# Side-chain swaps in a nanobody against a Bordetella avium FlxA-like protein

The target is an FlxA-like protein from Bordetella avium, or possibly one domain of it. The site lies on helices that mix glutamines and charged residues with nonpolar side chains.

Target sequence: MIIPPSGAHPYAGRLSGNKAEAQETGNEPTWQKVLRDLQRQLQMVMQQMERVRASSAAPEQKLQQLQALNNQAATIQAQIQKTLLAQAEQMRKAPA

Starting nanobody: EVQLVESGGGLVQAGGSLRLSCVASGITISTSSMAWYRQPPGNERDWVATIGGSNTIYADSVKGRFTVSRDNAKNTLYLQMNSLEPEDTATYYCWDYDSLIWGQGTLVTVSS

In silico complex, binder last:
């Protein structure tokens, strides 16, 4: 199969190990996509909590499952905040 | 410096299986939240799965077919892909939520 290279903007400069450039400028910022995906993941955890509440599991099992899901949601929320802070710091270091 | 290097991509027929690897350096993956993403040709990069601690979350389109795992001794994240479909054709990337670093990607092509 013969596929012509469509290529691309070259990934020049990364082999040197110097500071990374933002070679993805021009597409949807990857941090916005990542943040939307984290929010989607949080929604999925919240939906799972509703399924647990509606289940016929024993009350003690429901509480244990809901506590685990709540911890998972808190982890996702912390990742959202960490991502926002890291992006802000990364933008201050990148060429304007 | 943080680097993520994906490997294991290739050409596979529909219904087949493939395991991708993402070797990390400059971070310790056992304490990181990480994800797999994929970018189908001509499309946006889409979320596939996330692992944080012992918790994993999958996009509905891959749930039951894909599994994320990691080997902390090798500092490597894995994506086991089973029951592959042509729609799974994409460049697959690993992503680290703490450092905001993408890998270079590995191409998976699923032929029908």
């Amino acid at each position: 199969m013969i596929i012509p290279p469509s290529g691309a903007h070259p990934y020049a400069g990364r082999l040197s190990g110097n500071k990374a450039e933002a070679q993805e400028t021009g597409n949807e910022p990857t941090w916005q996509k990542v943040l939307r995906d984290l929010q989607r993941q949080l929604q999925m955890v919240m939906q799972q909590m509703e399924r647990v509440r509606a289940s016929s599991a024993a009350p003690e099992q429901k509480l244990q499952q809901l506590q685990a899901l709540n911890n998972q949601a808190a982890t996702i929320q912390a990742q959202i905040q960490k991502t926002l802070l890291a992006q802000a710091e990364q933008m201050r270091k990148a060429p304007a | 410096e943080v680097q993520l290097v994906e490997s294991g991509g290739g050409l596979v027929q529909a219904g087949g299986s493939l395991r991708l690897s993402c070797v990390a350096s400059g971070i310790t993956i056992s304490t990181s939240s990480m994800a797999w993403y994929r970018q189908p040709p001509g499309n946006e990069r889409d979320w596939v799965a996330t692992i944080g601690g012992s918790n994993t979350i999958y996009a509905d389109s891959v749930k039951g077919r894909f599994t994320v795992s990691r080997d902390n001794a090798k500092n490597t994240l894995y994506l086991q892909m089973n029951s592959l479909e042509p729609e799974d054709t994409a460049t697959y990337y690993c992503w680290d939520y703490d450092s905001l670093i993408w890998g270079q990607g590995t191409l998976v092509t699923v032929s029908s």

Residues are numbered sequentially along each chain, not by an antibody scheme. All structures and binding outcomes are computed, with no experiment behind them.

Initially, the binder's framework residues Tyr37 and Trp47 meet the target around Asp37, CDR2 lies by Gln41, Met44 and Gln72, and CDR3 reaches from Val34 across to Gln79 and Lys82.

## 1. T28D, I57F and Y97M

The model says that T28D, I57F and Y97M together greatly weaken the interface. In the starting binder, Thr28 has no steady partner, Ile57 rests on target Gln41 and Met44, and Tyr97 touches target Leu38 and Gln79 while hydrogen-bonding to Gln41. The variant cannot be placed reliably, and no single swap can be blamed. The starting design stays.

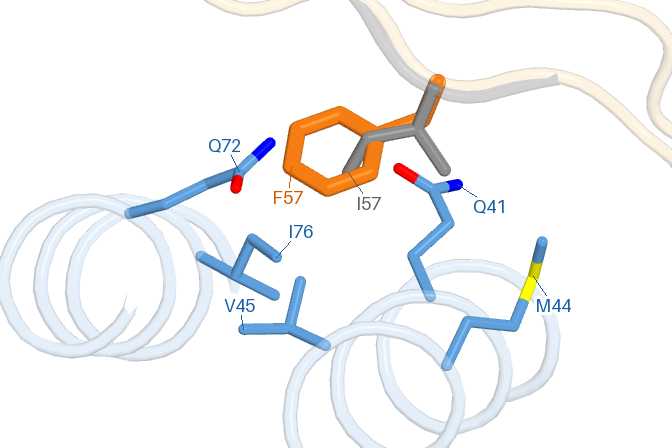
I57F laid onto the earlier pose, with the old side chain gray, the new one orange and target residues, including Gln41 and Met44, blue. Dashes in these pictures mark polar contacts in a single prediction; some don't hold up in repeat predictions, and the text doesn't count them.

## 2. N55W

The N55W variant is predicted to bind more strongly than the starting design. In CDR2, Asn55 touches only target Gln72, whereas Trp55 also covers Thr75 and Ile76. The broad indole ring probably buries nonpolar surface that asparagine cannot reach. N55W is carried forward.

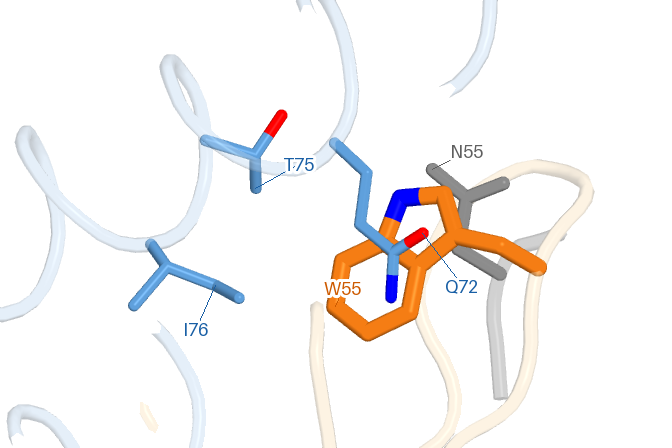
N55W beside target Gln72, Thr75 and Ile76.

## 3. I57Q

I57Q, placed in the best design so far, shifts predicted binding sharply for the worse. No dependable pose remains, and the swap is dropped. A polar amide seems a poor substitute for the hydrocarbon that binder Ile57 lays against target Gln41 and Met44.

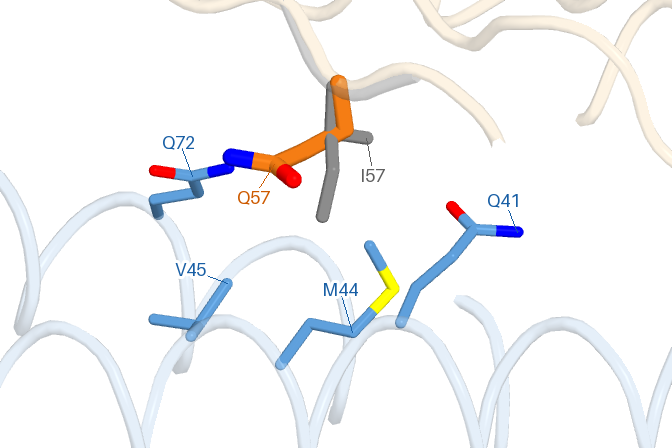
I57Q laid onto the earlier pose, near target Gln41, Met44 and Val45.

## 4. I57L and W95F

With I57L and W95F, predicted binding improves. Binder Leu57 keeps target Gln41 and Met44 and adds Val45. In CDR3, Phe95 meets target Trp31 where Trp95 met Val34, and binder Tyr97 also loses contact with Val34. Either swap could improve the nonpolar fit, but their effects are not separated. Both are kept.

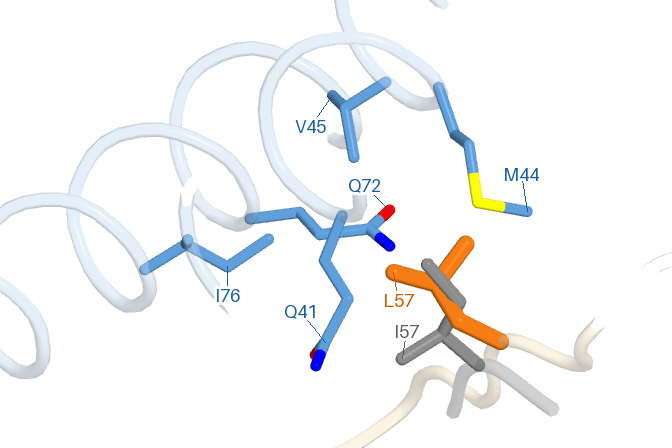
I57L beside target Gln41, Met44 and Val45.

## 5. F95V, Y97L and L100W

All told, the F95V, Y97L and L100W variant is expected to bind far more weakly. Beforehand, binder Phe95 and Leu100 both touch target Trp31, and Tyr97 hydrogen-bonds to target Gln41. Removing two rings while adding a larger one may spoil the fit of CDR3, though there is no reliable pose to confirm this. None is kept.

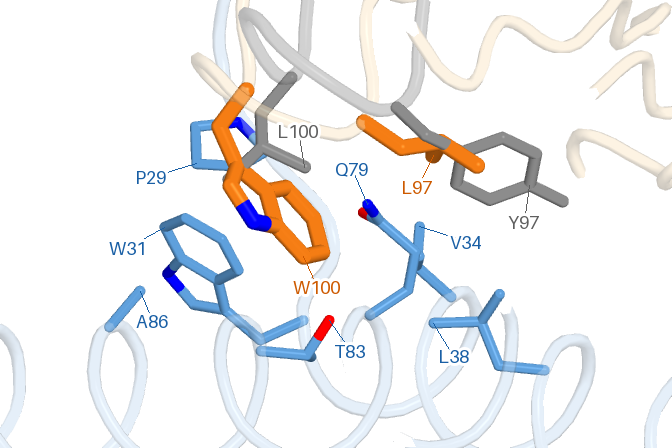
L100W and Y97L among target Trp31, Val34, Leu38 and Gln79.

## 6. T28D and G52Y

In the model, T28D and G52Y leave the interface about as strong as before. Binder residue 28 still has no steady partner. In CDR2, Gly52 had none either, but Tyr52 hydrogen-bonds to target Gln41 and lies against Thr75 and Ile76.

As the binder shifts, its Asp46 trades a salt bridge with target Lys33 for one with Arg40, its Tyr97 regains Val34, and its Asp98 loses a backbone hydrogen bond to Lys82. Gains and losses may cancel, and neither swap is adopted.

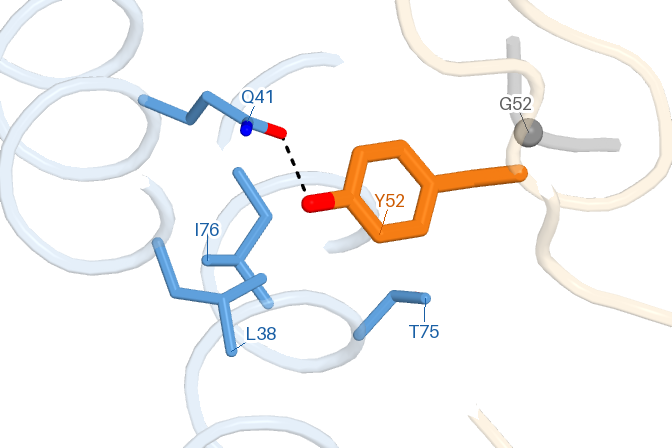
G52Y beside target Leu38, Gln41, Thr75 and Ile76.

## 7. T50I, D98M and I101T

The T50I, D98M and I101T variant is predicted to be a much weaker binder and is set aside. Isoleucine cannot make the side-chain hydrogen bond from binder Thr50 to target Gln41, and methionine removes a negative charge near target Lys82. Binder Ile101 only grazes target Asn18. The polar losses are plausible causes, but the variant's placement is too uncertain to tell.

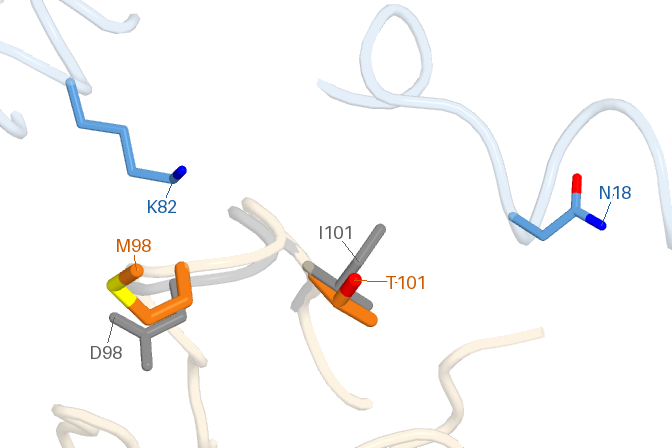
D98M and I101T laid onto the earlier pose, with target Asn18 and Lys82.

## 8. W55D, Y97L and D98N

W55D, Y97L and D98N, placed in the best design so far, shift predicted binding very unfavorably. They remove the binder's rings at target Ile76 and Leu38 along with its charge near Lys82, and no trustworthy pose emerges. Any of these losses could contribute, and all the swaps are discarded.

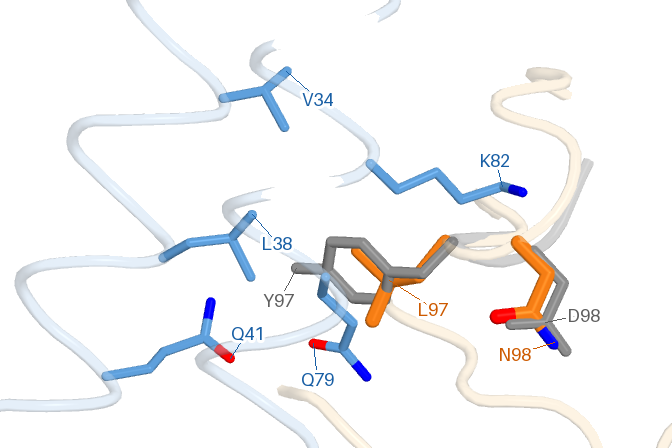
Y97L and D98N laid onto the earlier pose, near target Leu38, Gln41, Gln79 and Lys82.

## 9. Y97L

With Y97L alone, predicted binding suffers. The pose shifts, and binder Leu97 retains target Gln79 but loses Leu38 and the hydrogen bond to Gln41. Leucine's shorter reach and lack of a hydroxyl probably account for the loss in this setting. Tyr97 stays.

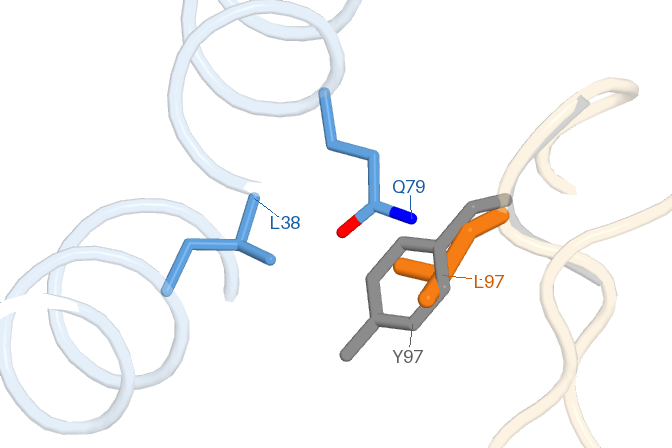
Y97L near target Leu38 and Gln79, with the old binder laid onto the new pose.

## 10. L57Y and F95Y

Overall, the L57Y and F95Y variant is computed to bind far more weakly. Binder Tyr57 keeps leucine's partners and adds a hydrogen bond to target Gln72, while Tyr95 moves from target Trp31 to Val34. In the shifted pose, binder Asp98 gains a salt bridge to target Lys82, and binder Arg45 loses a backbone hydrogen bond to Lys33. These contacts do not explain so large a decline. Neither swap is kept.

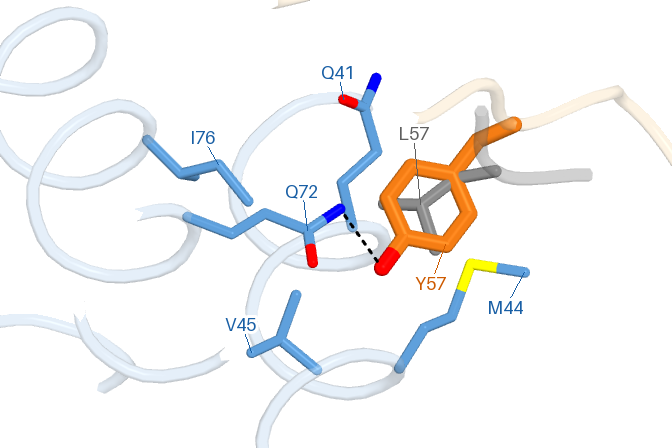
L57Y beside target Gln41, Met44, Val45 and Gln72.

## 11. L100M

The model says L100M weakens the interface. In CDR3, Met100 preserves leucine's contacts with target Trp31 and Lys82 and adds Thr83, so the contacts offer no explanation. Methionine's greater flexibility may carry a cost. Leu100 stays.

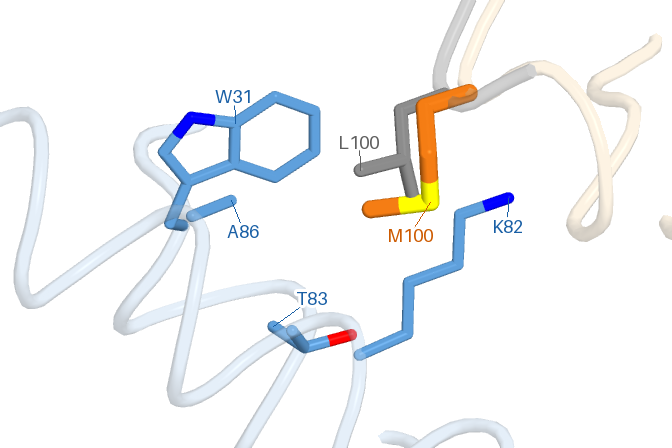
L100M beside target Trp31, Lys82 and Thr83.

## 12. D98Q, L100E and I101V

The D98Q, L100E and I101V variant is a much weaker predicted binder than the best design so far. It yields no reliable pose and is dropped. Placing a carboxylate where binder Leu100 meets target Trp31 may be costly, as may losing the charge of binder Asp98, but no swap is isolated.

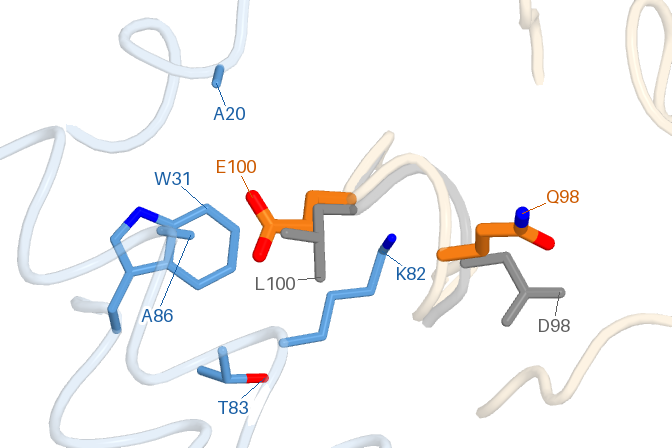
L100E and D98Q laid onto the earlier pose, near target Trp31, Lys82 and Thr83.

## 13. W55E

Introducing W55E shifts predicted binding steeply downward. The model no longer places the binder with confidence. Charged glutamate is probably ill suited to the surface of target Gln72, Thr75 and Ile76 that tryptophan covers, which also fits the variant containing W55D. Trp55 stays.

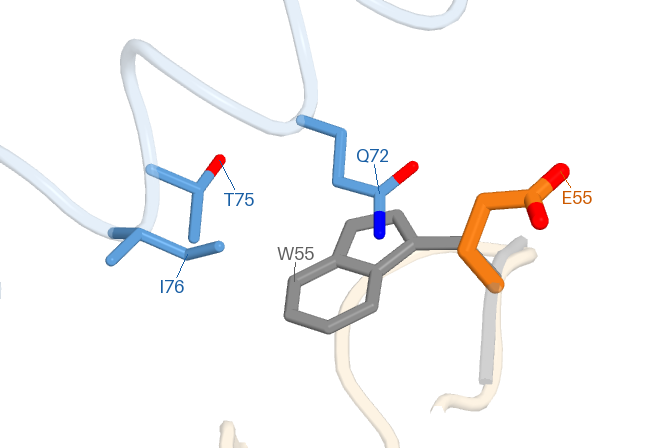
W55E laid onto the earlier pose, beside target Gln72, Thr75 and Ile76.

## 14. G52Y, L57I and Y97L

With G52Y, L57I and Y97L, predicted binding improves. Binder Tyr52 hydrogen-bonds to target Gln41 and lies against Thr75, Ile76 and Gln79. Leu97 touches target Gln79 and forms a backbone hydrogen bond with it, while Ile57 gives up target Val45. The binder shifts, bringing its Phe95 onto target Thr30 and Val34 and its Asp98 into a hydrogen bond with Gln79, but losing its bonds to Lys33.

Y97L alone is unfavorable, and G52Y with T28D is neutral. One reading is that Tyr52 takes over the Gln41 bond from Tyr97, while the smaller Leu97 lets the loops resettle. A contribution from L57I cannot be excluded. All three are carried forward.

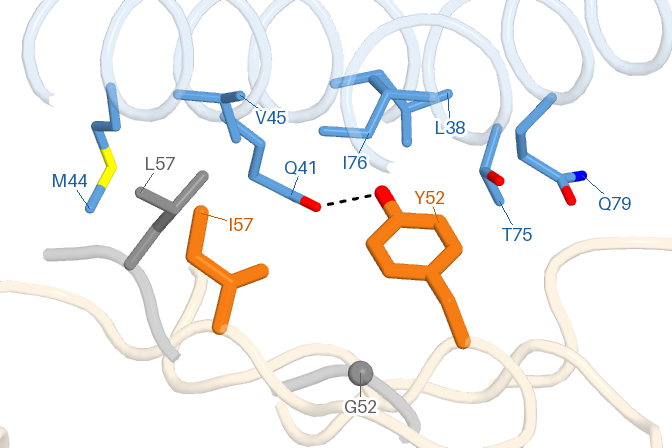
L57I and G52Y among target Gln41, Met44, Thr75, Ile76 and Gln79.

## 15. Y52F, Y58N and L100G

All told, the Y52F, Y58N and L100G variant is expected to bind far more weakly. Binder Phe52 still meets target Thr75 and Ile76 but lacks the hydroxyl for Gln41. Binder positions 58 and 100 make only glancing contact before and after. The pose shifts, separating binder Trp47 from target Arg40, and Phe95 from target Thr30, which also loses its hydrogen bond with binder Trp102. The missing hydroxyl or a CDR3 loosened by glycine could be responsible. None is kept.

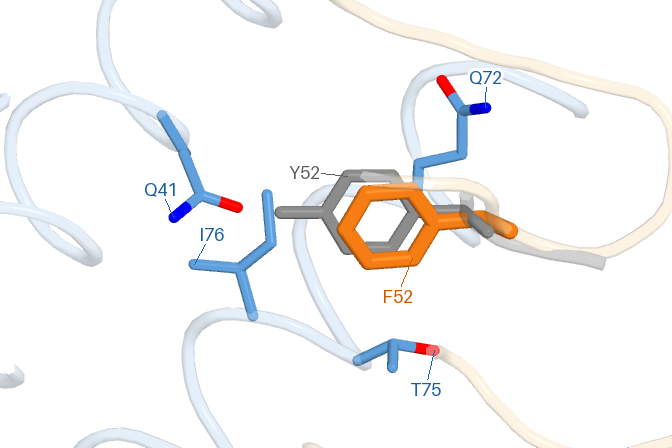
Y52F near target Gln41, Gln72, Thr75 and Ile76, with the old binder laid onto the new pose.

## 16. T28D

The model says T28D leaves the interface essentially intact. Neither threonine nor aspartate at this CDR1 position engages the target steadily, which probably explains why the charge matters little. Thr28 stays.

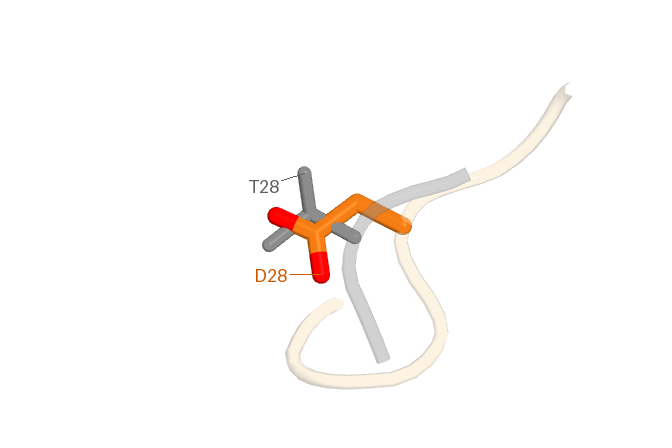
T28D, with no target residue close enough to be drawn.

## 17. Y58D

The Y58D variant is about equal to the best design so far in predicted binding. Both side chains merely brush target Met44, so this CDR2 position appears peripheral. Tyr58 stays.

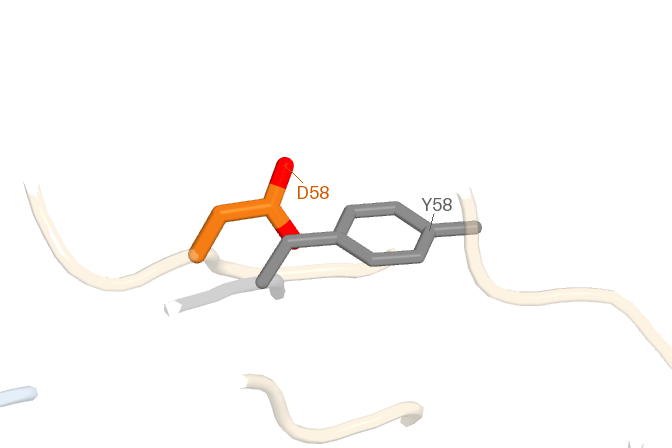
Y58D, with no target residue near enough to appear.

## The best design and what the target favors

Variant 14 is the best overall, with a confidently modelled interface and far better predicted binding than the start. Its net swaps are G52Y, N55W, W95F and Y97L, since position 57 returns to isoleucine.

Final nanobody: EVQLVESGGGLVQAGGSLRLSCVASGITISTSSMAWYRQPPGNERDWVATIYGSWTIYADSVKGRFTVSRDNAKNTLYLQMNSLEPEDTATYYCFDLDSLIWGQGTLVTVSS

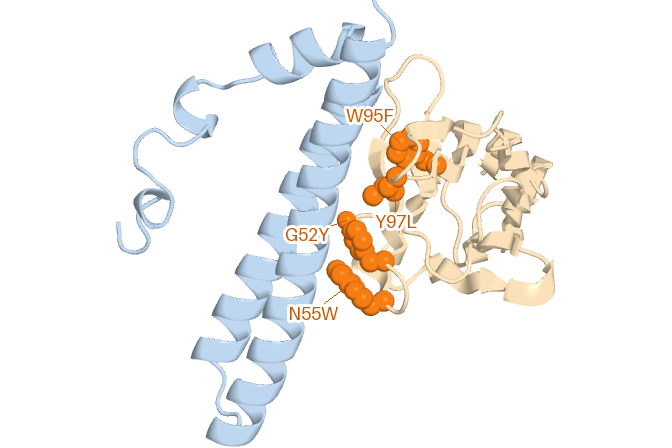
The final complex, with the target pale blue, the binder pale orange and side chains that differ from the start as orange spheres.

The predictions favor aromatic cover of target Thr75 and Ile76 by binder Trp55 and Tyr52, and isoleucine or leucine at binder position 57 against target Met44. They also favor hydrogen bonds to target Gln41 from binder Thr50 and a tyrosine, with Tyr52 alongside Leu97 and Ile57 the best combination tried. In CDR3, Phe95 supplies a nonpolar ring against target Thr30 and Val34, while Leu97 and Asp98 engage target Gln79. Framework Tyr37, Trp47 and Trp102 complete the interface, although no variant tests them.

The predictions argue against an acidic residue at binder position 55, glutamine at 57, methionine at 100, and removing the tyrosine that bonds to target Gln41 without supplying another. Aromatic residues at 57 and replacements for Asp98 also fare poorly, though they are tried only in combination with other swaps.